Designing a minibinder against bacterial MraZ

A proline lies exposed on a strand of MraZ, the target here, forming a small nonpolar platform between a lysine-bearing loop and an acidic helix. The binder is a helical protein of 88 residues. All structures and outcomes described here come from computation, not experiment.

Target sequence: MSVRGRYQGDGIGLVDDKGRVAIPSALRTTLSANAPKANGKDGGTIIIGAHQKNRCLVAYDPGYVDILAERLDRRESENTSENGEYDYNIKRAAASGEAVPFDGSGRFIMPAFPRFYAGIKGHAFFYGVLDYIEIWDPATLIATDGMPPVVKEMARFYMAEKGVQL

Starting binder sequence: ESARARRRRRRLAGFARNFLDNFDLDDDDRRFFARVKEIAEGPPSKEELRSLLEQARAARDRYDREGEEFYEVAADFVVRELEALIAA

The two are predicted to dock like this:
């Protein structure tokens, strides 16, 4: 019946000393639509895991875990030689994610290990990449080889709006 | 038990552990999340899942009445995961 929403959109969230941060509204809406609460009320759950290649986080709705596992099983049955590292990383991400609640305004407490792994301090850059969300420390994103220049400029632009020069 | 169900149980146990470790829970809430963790860690019977489901639904309703938004969302997640495990 319903088609899964794609994660599109981006934004900077301020992270307080307890790790509290808000998910940008477009991404929050998609998270809720992909895994609505049983009672229909606002809020939901975000799964957060460490990206296996980059010092960033991968985040998605609870419903995506089984879809991801099915996709990985299919790719393994078709051809694994060229895609072996990709498939391995995705399986590890699916196995290691932590479920975290967010309220109706999108606020959640980012767990300590993800914050440490990604080097997230006072700001978190959220970036939808269709099937999931990436969460980055903005300075780390800018320093990451292979990141599209436009995404680096987007992070610089948002941080400049917050009064921070990267 | 399927790999999907085992992954779901592991995720639920970690979810409960996060509350036990990182939230200031009163005795009743601590007992609730500790039970969620315990049931999720062992392979539970369907009866155990249904009993916990009733407790989770009651907790969700109570948190909603009390305006405890984070706990209400947490209990709703537990309800959803238990329903999926029972249906498996």
């Amino acid at each position: 019946m319903s088609v899964r929403g794609r994660y599109q959109g981006d934004g900077i969230g301020l992270v307080d000393d307890k790790g509290r941060v808000a998910i940008p509204s477009a991404l929050r809406t998609t998270l809720s639509a992909n895994a609505p609460k049983a009672n229909g009320k606002d809020g939901g759950t975000i799964i957060i895991g460490a990206h296996q290649k980059n010092r960033c986080l991968v985040a998605y709705d609870p419903g995506y875990v089984d879809i991801l596992a099915e996709r990985l099983d299919r790719r393994e049955s078709e051809n694994t030689s060229e895609n072996g590292e990709y498939d391995y990383n995705i399986k590890r991400a699916a196995a290691s994610g932590e479920a975290v609640p967010f309220d109706g305004s999108g606020r959640f407490i980012m767990p300590a290990f993800p914050r440490f792994y990604a080097g997230i301090k006072g700001h978190a850059f959220f970036y939808g990449v269709l099937d999931y969300i990436e969460i980055w420390d903005p300075a780390t994103l800018i320093a990451t080889d292979g990141m599209p220049p436009v995404v680096k400029e987007m992070a610089r632009f948002y941080m400049a709006e917050k009064g921070v020069q990267l | 038990e399927s790999a999907r169900a085992r992954r779901r149980r592991r995720r639920l146990a970690g979810f409960a552990r996060n509350f036990l470790d990182n939230f200031d829970l009163d005795d009743d809430d601590r007992r609730f999340f500790a039970r969620v963790k315990e049931i999720a860690e062992g392979p539970p019977s369907k009866e155990e899942l249904r009993s916990l489901l009733e407790q989770a639904r009651a907790a969700r309703d109570r948190y909603d009445r009390e305006g405890e938004e984070f706990y209400e969302v947490a209990a709703d997640f537990v309800v959803r995961e238990l329903e999926a495990l029972i249906a498996a």

That proline is P101. The binder's helix 4 runs past it and the target's K37 loop, while helix 1 reaches from the proline to the target's D66. Each mutant is compared with the template, meaning the best design so far.

F70L changes a helix 4 phenylalanine that only grazes the target's P101. The mutation is predicted to be tolerated, and the template stays. Leucine lies against the target's P101, F102 and D103, but the extra packing brings no clear benefit.

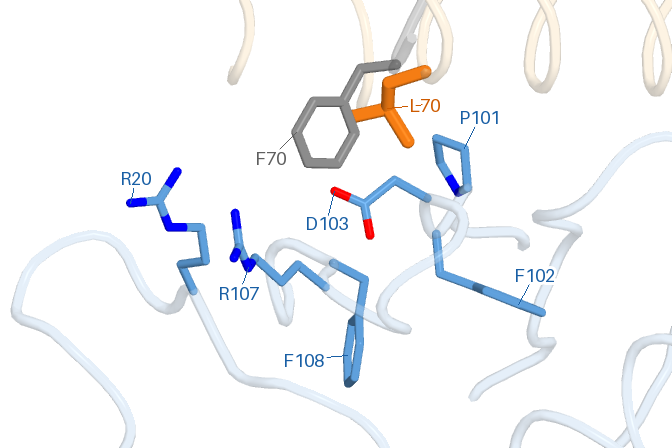
F70L near the target's P101, F102 and D103, with the old side chain gray, the new one orange and target residues blue. Each close-up shows one of several predicted models, with close polar atoms joined by dashes; the text counts only contacts that most of the models share.

R80V replaces a helix 4 arginine that brushes the target's A35 and P36. The calculation favors it, and it becomes the template. Valine packs against the target's A38, while the binder's D76 and R60 gain contacts with the same loop. A short nonpolar side chain probably lets the loop settle closer.

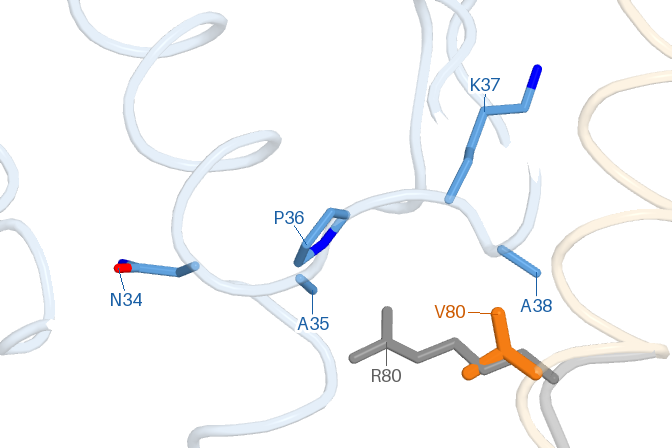
R80V beside the target's A35, P36 and A38.

V73S alters a helix 4 valine resting on the target's G44 and P101. This is predicted to be highly advantageous and is carried forward. Serine hydrogen-bonds to the target's K37 and F102 backbone, and the binder's A74 now meets P101. The hydroxyl likely satisfies polar groups that valine could only cover.

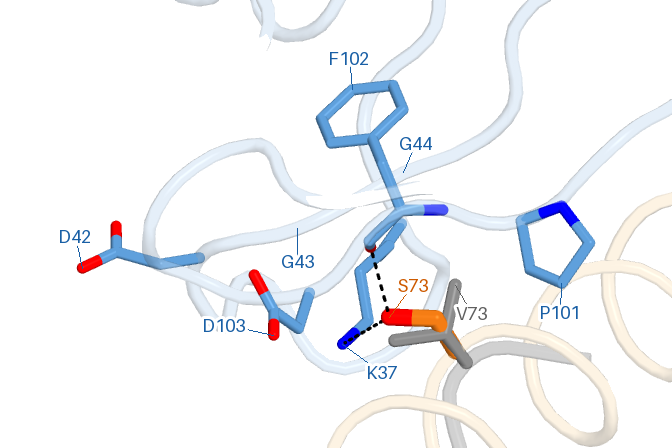
V73S among the target's K37, G44, P101 and F102.

D76Q changes a helix 4 aspartate that packs against the target's K37 and A38 and hydrogen-bonds to the backbone of A38 and N39. The mutant is strongly disfavored by the calculation and dropped. No reliable bound arrangement emerges, so its contacts cannot be read. Glutamine is longer and neutral, and either difference could matter.

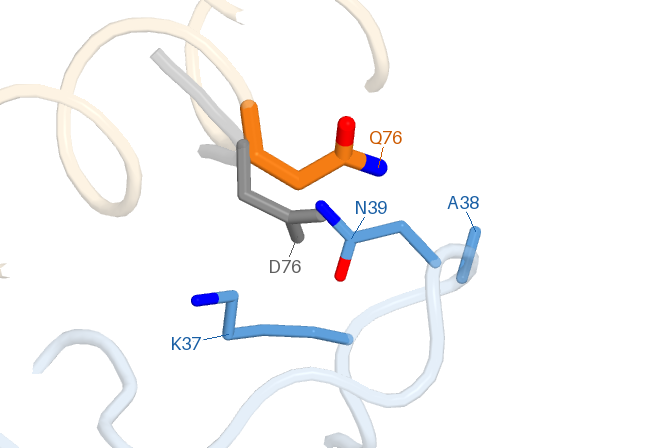
D76Q with the target's K37, A38 and N39.

N18H/A74M combines a helix 1 position that skims the target's E98 with the alanine on P101. The pair is predicted to be very harmful, leaving the template unchanged. Histidine reaches the target's P111, methionine stays on P101, and the binder's R11 leaves the target's I47. Methionine may crowd the interface, but neither mutation is isolated.

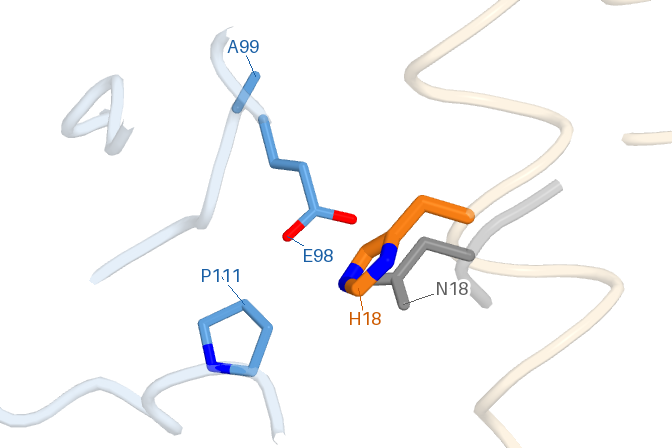
N18H near the target's E98, A99 and P111.

D76E lengthens the aspartate that grips the target's K37–N39 stretch while keeping its charge. It is predicted to be severely damaging and is discarded. Glutamate retains the hydrogen bond to the A38 backbone but loses the one to N39, and several binder contacts elsewhere disappear. Together with D76Q, this suggests that the loop needs aspartate's short reach, and that charge alone is insufficient.

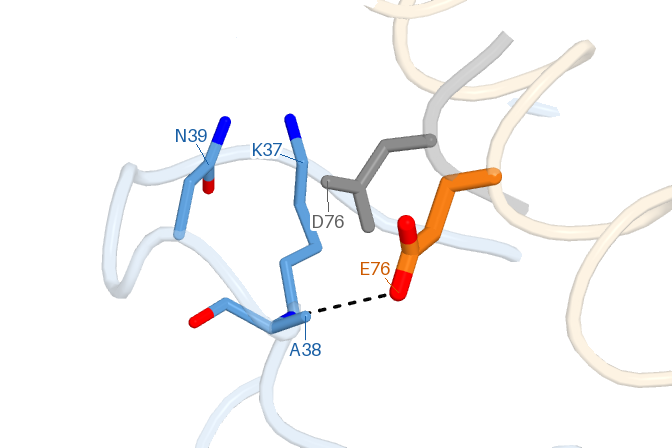
D76E against the target's K37, A38 and N39.

F70L returns, now on a template carrying V73S/R80V, where the phenylalanine packs on the target's P101. This time it is predicted to be helpful and is kept. Leucine touches both P101 and F102, much as it did before. The changed surroundings may explain why similar packing now pays off.

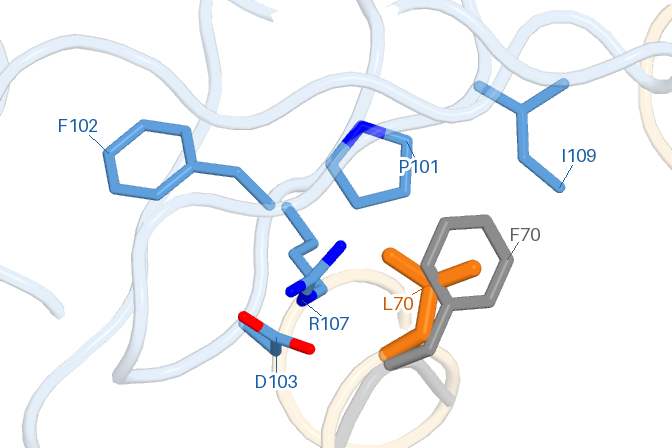
F70L beside the target's P101 and F102.

R60N/L70H replaces a helix 3 arginine lying on the target's N39 and the leucine on P101 and F102. The calculation strongly disfavors the combination, so the template stands. Asparagine hydrogen-bonds to N39, and histidine trades P101 for the target's D103 and a hydrogen bond to its R107 backbone. The binder's R7 also loses a salt bridge to the target's D66. The new hydrogen bonds apparently fail to compensate, though the blame cannot be divided.

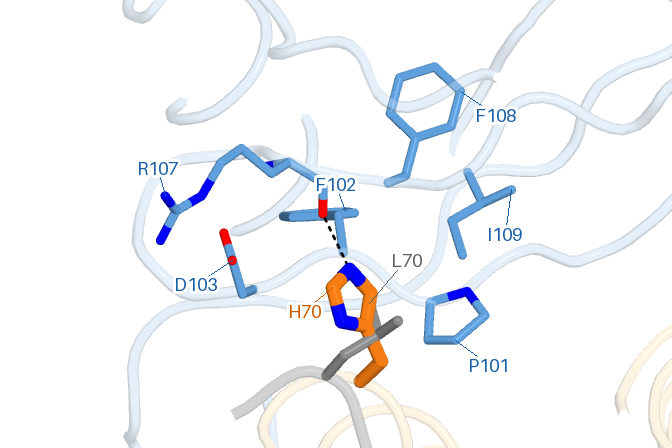
L70H near the target's F102, D103 and R107.

F19Y adds a hydroxyl to the helix 1 ring that covers the target's P101. It is predicted to be harmful and is not retained. Tyrosine still covers the proline, but the binder's L70 slips off it and R4 loses its salt bridge to the target's D66. The added polar tip may disturb the neighboring packing.

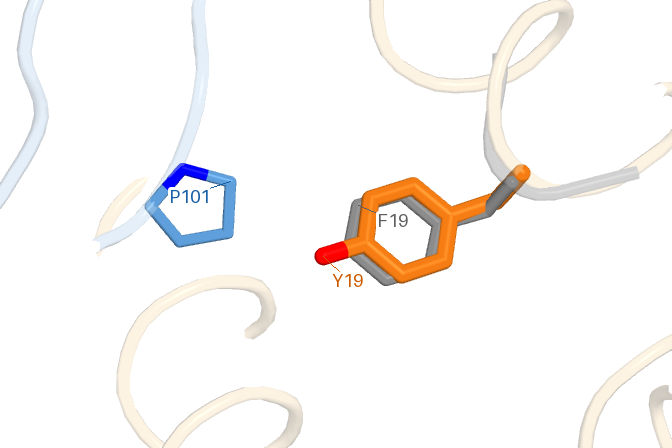
F19Y over the target's P101.

R11F/E72Y changes a helix 1 arginine packed on the target's V65 and A99, and a helix 4 glutamate that salt-bridges K37 and hydrogen-bonds to N39. Predicted to be very damaging, the pair is set aside. Phenylalanine contacts the target's I47, V65 and G97. Tyrosine keeps the N39 bond but cannot form the salt bridge, and the binder's D76 loses its own bond to N39. A loosened hold on the loop is a plausible cause, although the phenylalanine could contribute.

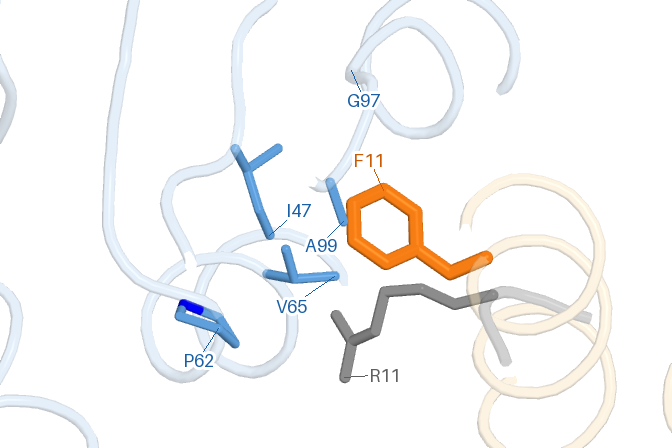
R11F among the target's I47, V65 and G97.

F19V/R60L shortens the binder side chains on the target's P101 and N39, respectively. The result is predicted to be harmless, with no gain to justify a new template. Valine makes no lasting contact and leucine hardly reaches N39, but the binder's F23 moves onto P101 and N22 onto the target's I109. These neighbors may make up the loss.

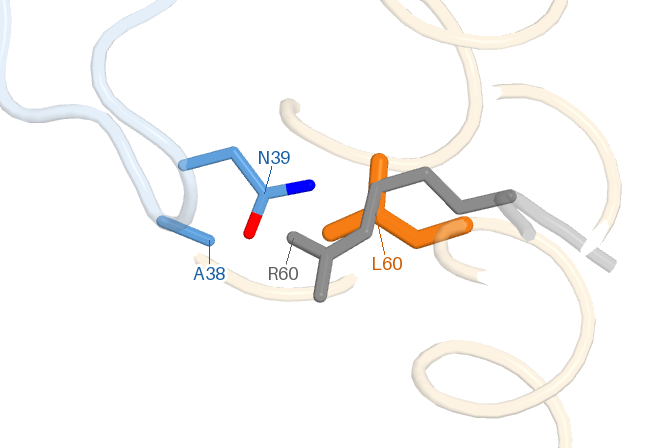
R60L near the target's A38 and N39.

R11L/F15Q alters the arginine on the target's V65 and A99 and a helix 1 phenylalanine on A99 and P101. The pair is predicted to be advantageous, and both enter the template. Leucine packs on the target's I47 and V65, while glutamine makes only glancing contact. The binder's R7 gains V65, and its L70 shifts from P101 toward D103 and I109. Leucine plausibly suits this aliphatic patch, but the credit belongs to the pair.

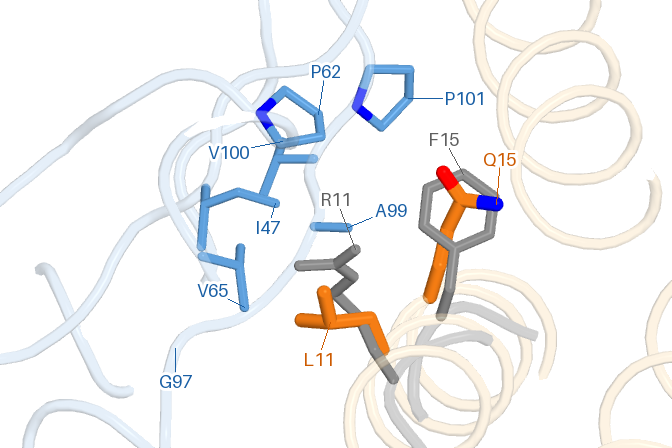
R11L/F15Q facing the target's I47, V65, A99 and P101.

R4E/R10K changes two helix 1 arginines: R4 salt-bridges the target's D66 and E70, and R10 hydrogen-bonds to the backbone of A95 and G97. The calculation finds little difference, and the template is unchanged. Glutamate puts a like charge near D66, and lysine scarcely meets A95. The contacts do not explain why this costs so little.

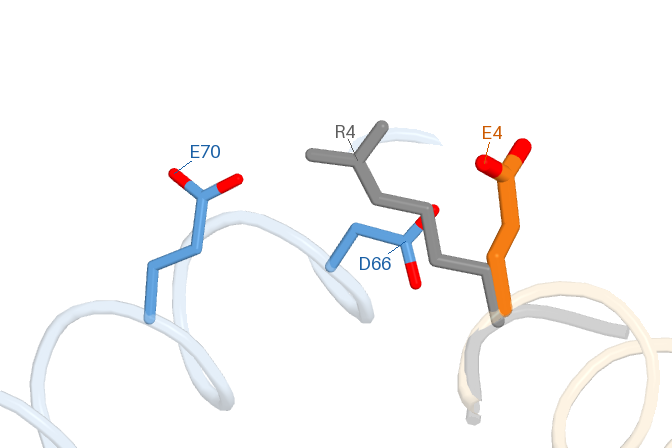
R4E beside the target's D66 and E70.

R4P/E83H removes the same salt-bridging arginine, along with a helix 4 glutamate at the fringe of the target's A38. This is predicted to be tolerated but is not adopted. Proline still touches the target's D66, and histidine finds no stable partner. The R4 salt bridges again look dispensable, perhaps because they are exposed to solvent.

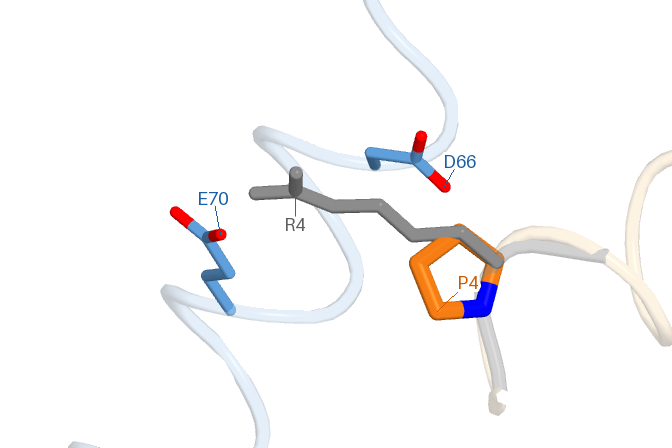
R4P next to the target's D66 and E70.

F77A truncates a helix 4 ring packed against the target's T45, P62 and A99. The mutation is disfavored by the calculation, and phenylalanine stays. Alanine barely reaches T45, and the binder's L11 and F19 lose their packing on I47 and P101. The binder's Q15 gains a hydrogen bond to T45, but this probably cannot replace the buried ring.

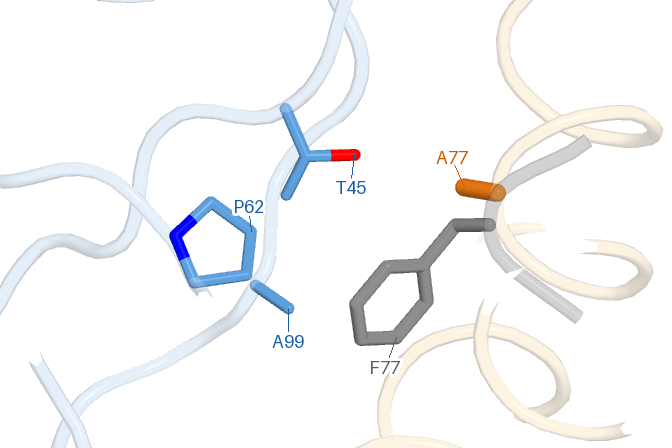
F77A facing the target's T45, P62 and A99.

The best design overall carries R11L/F15Q/F70L/V73S/R80V. It is predicted to be far better than the start, with a confidently modelled interface.

Final binder sequence: ESARARRRRRLLAGQARNFLDNFDLDDDDRRFFARVKEIAEGPPSKEELRSLLEQARAARDRYDREGEELYESAADFVVVELEALIAA

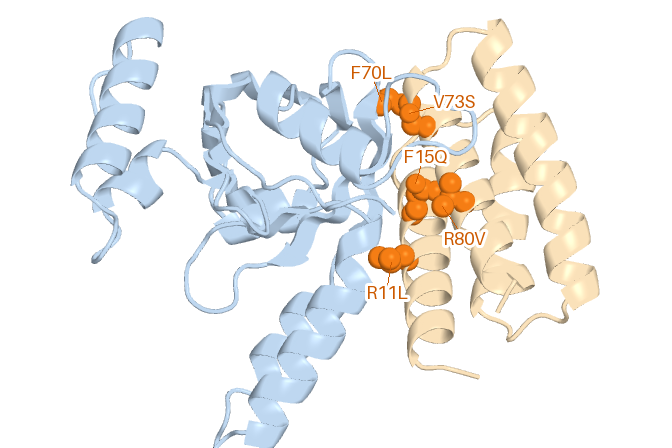
The final complex, with the target pale blue, the binder pale orange and side chains that differ from the start as orange spheres.

The predictions favor a binder whose helix 4 fits closely against the target's K37–N39 loop and P101 strand. That means a small hydroxyl at binder position 73, aspartate at 76 for the loop backbone, a large nonpolar side chain at 77, and compact aliphatic ones at 70 and 80. Glutamate at 72 and alanine at 74 look worth keeping, though each was changed only in a pair. On helix 1, leucine at 11 with glutamine at 15 suits the surface around the target's I47 and V65, whereas the charge at position 4 seems to matter little.

The predictions argue against lengthening the binder's D76, hollowing out F77 or adding a hydroxyl to F19. On this target, the size and placement of a side chain appear to matter more than simply adding polar contacts.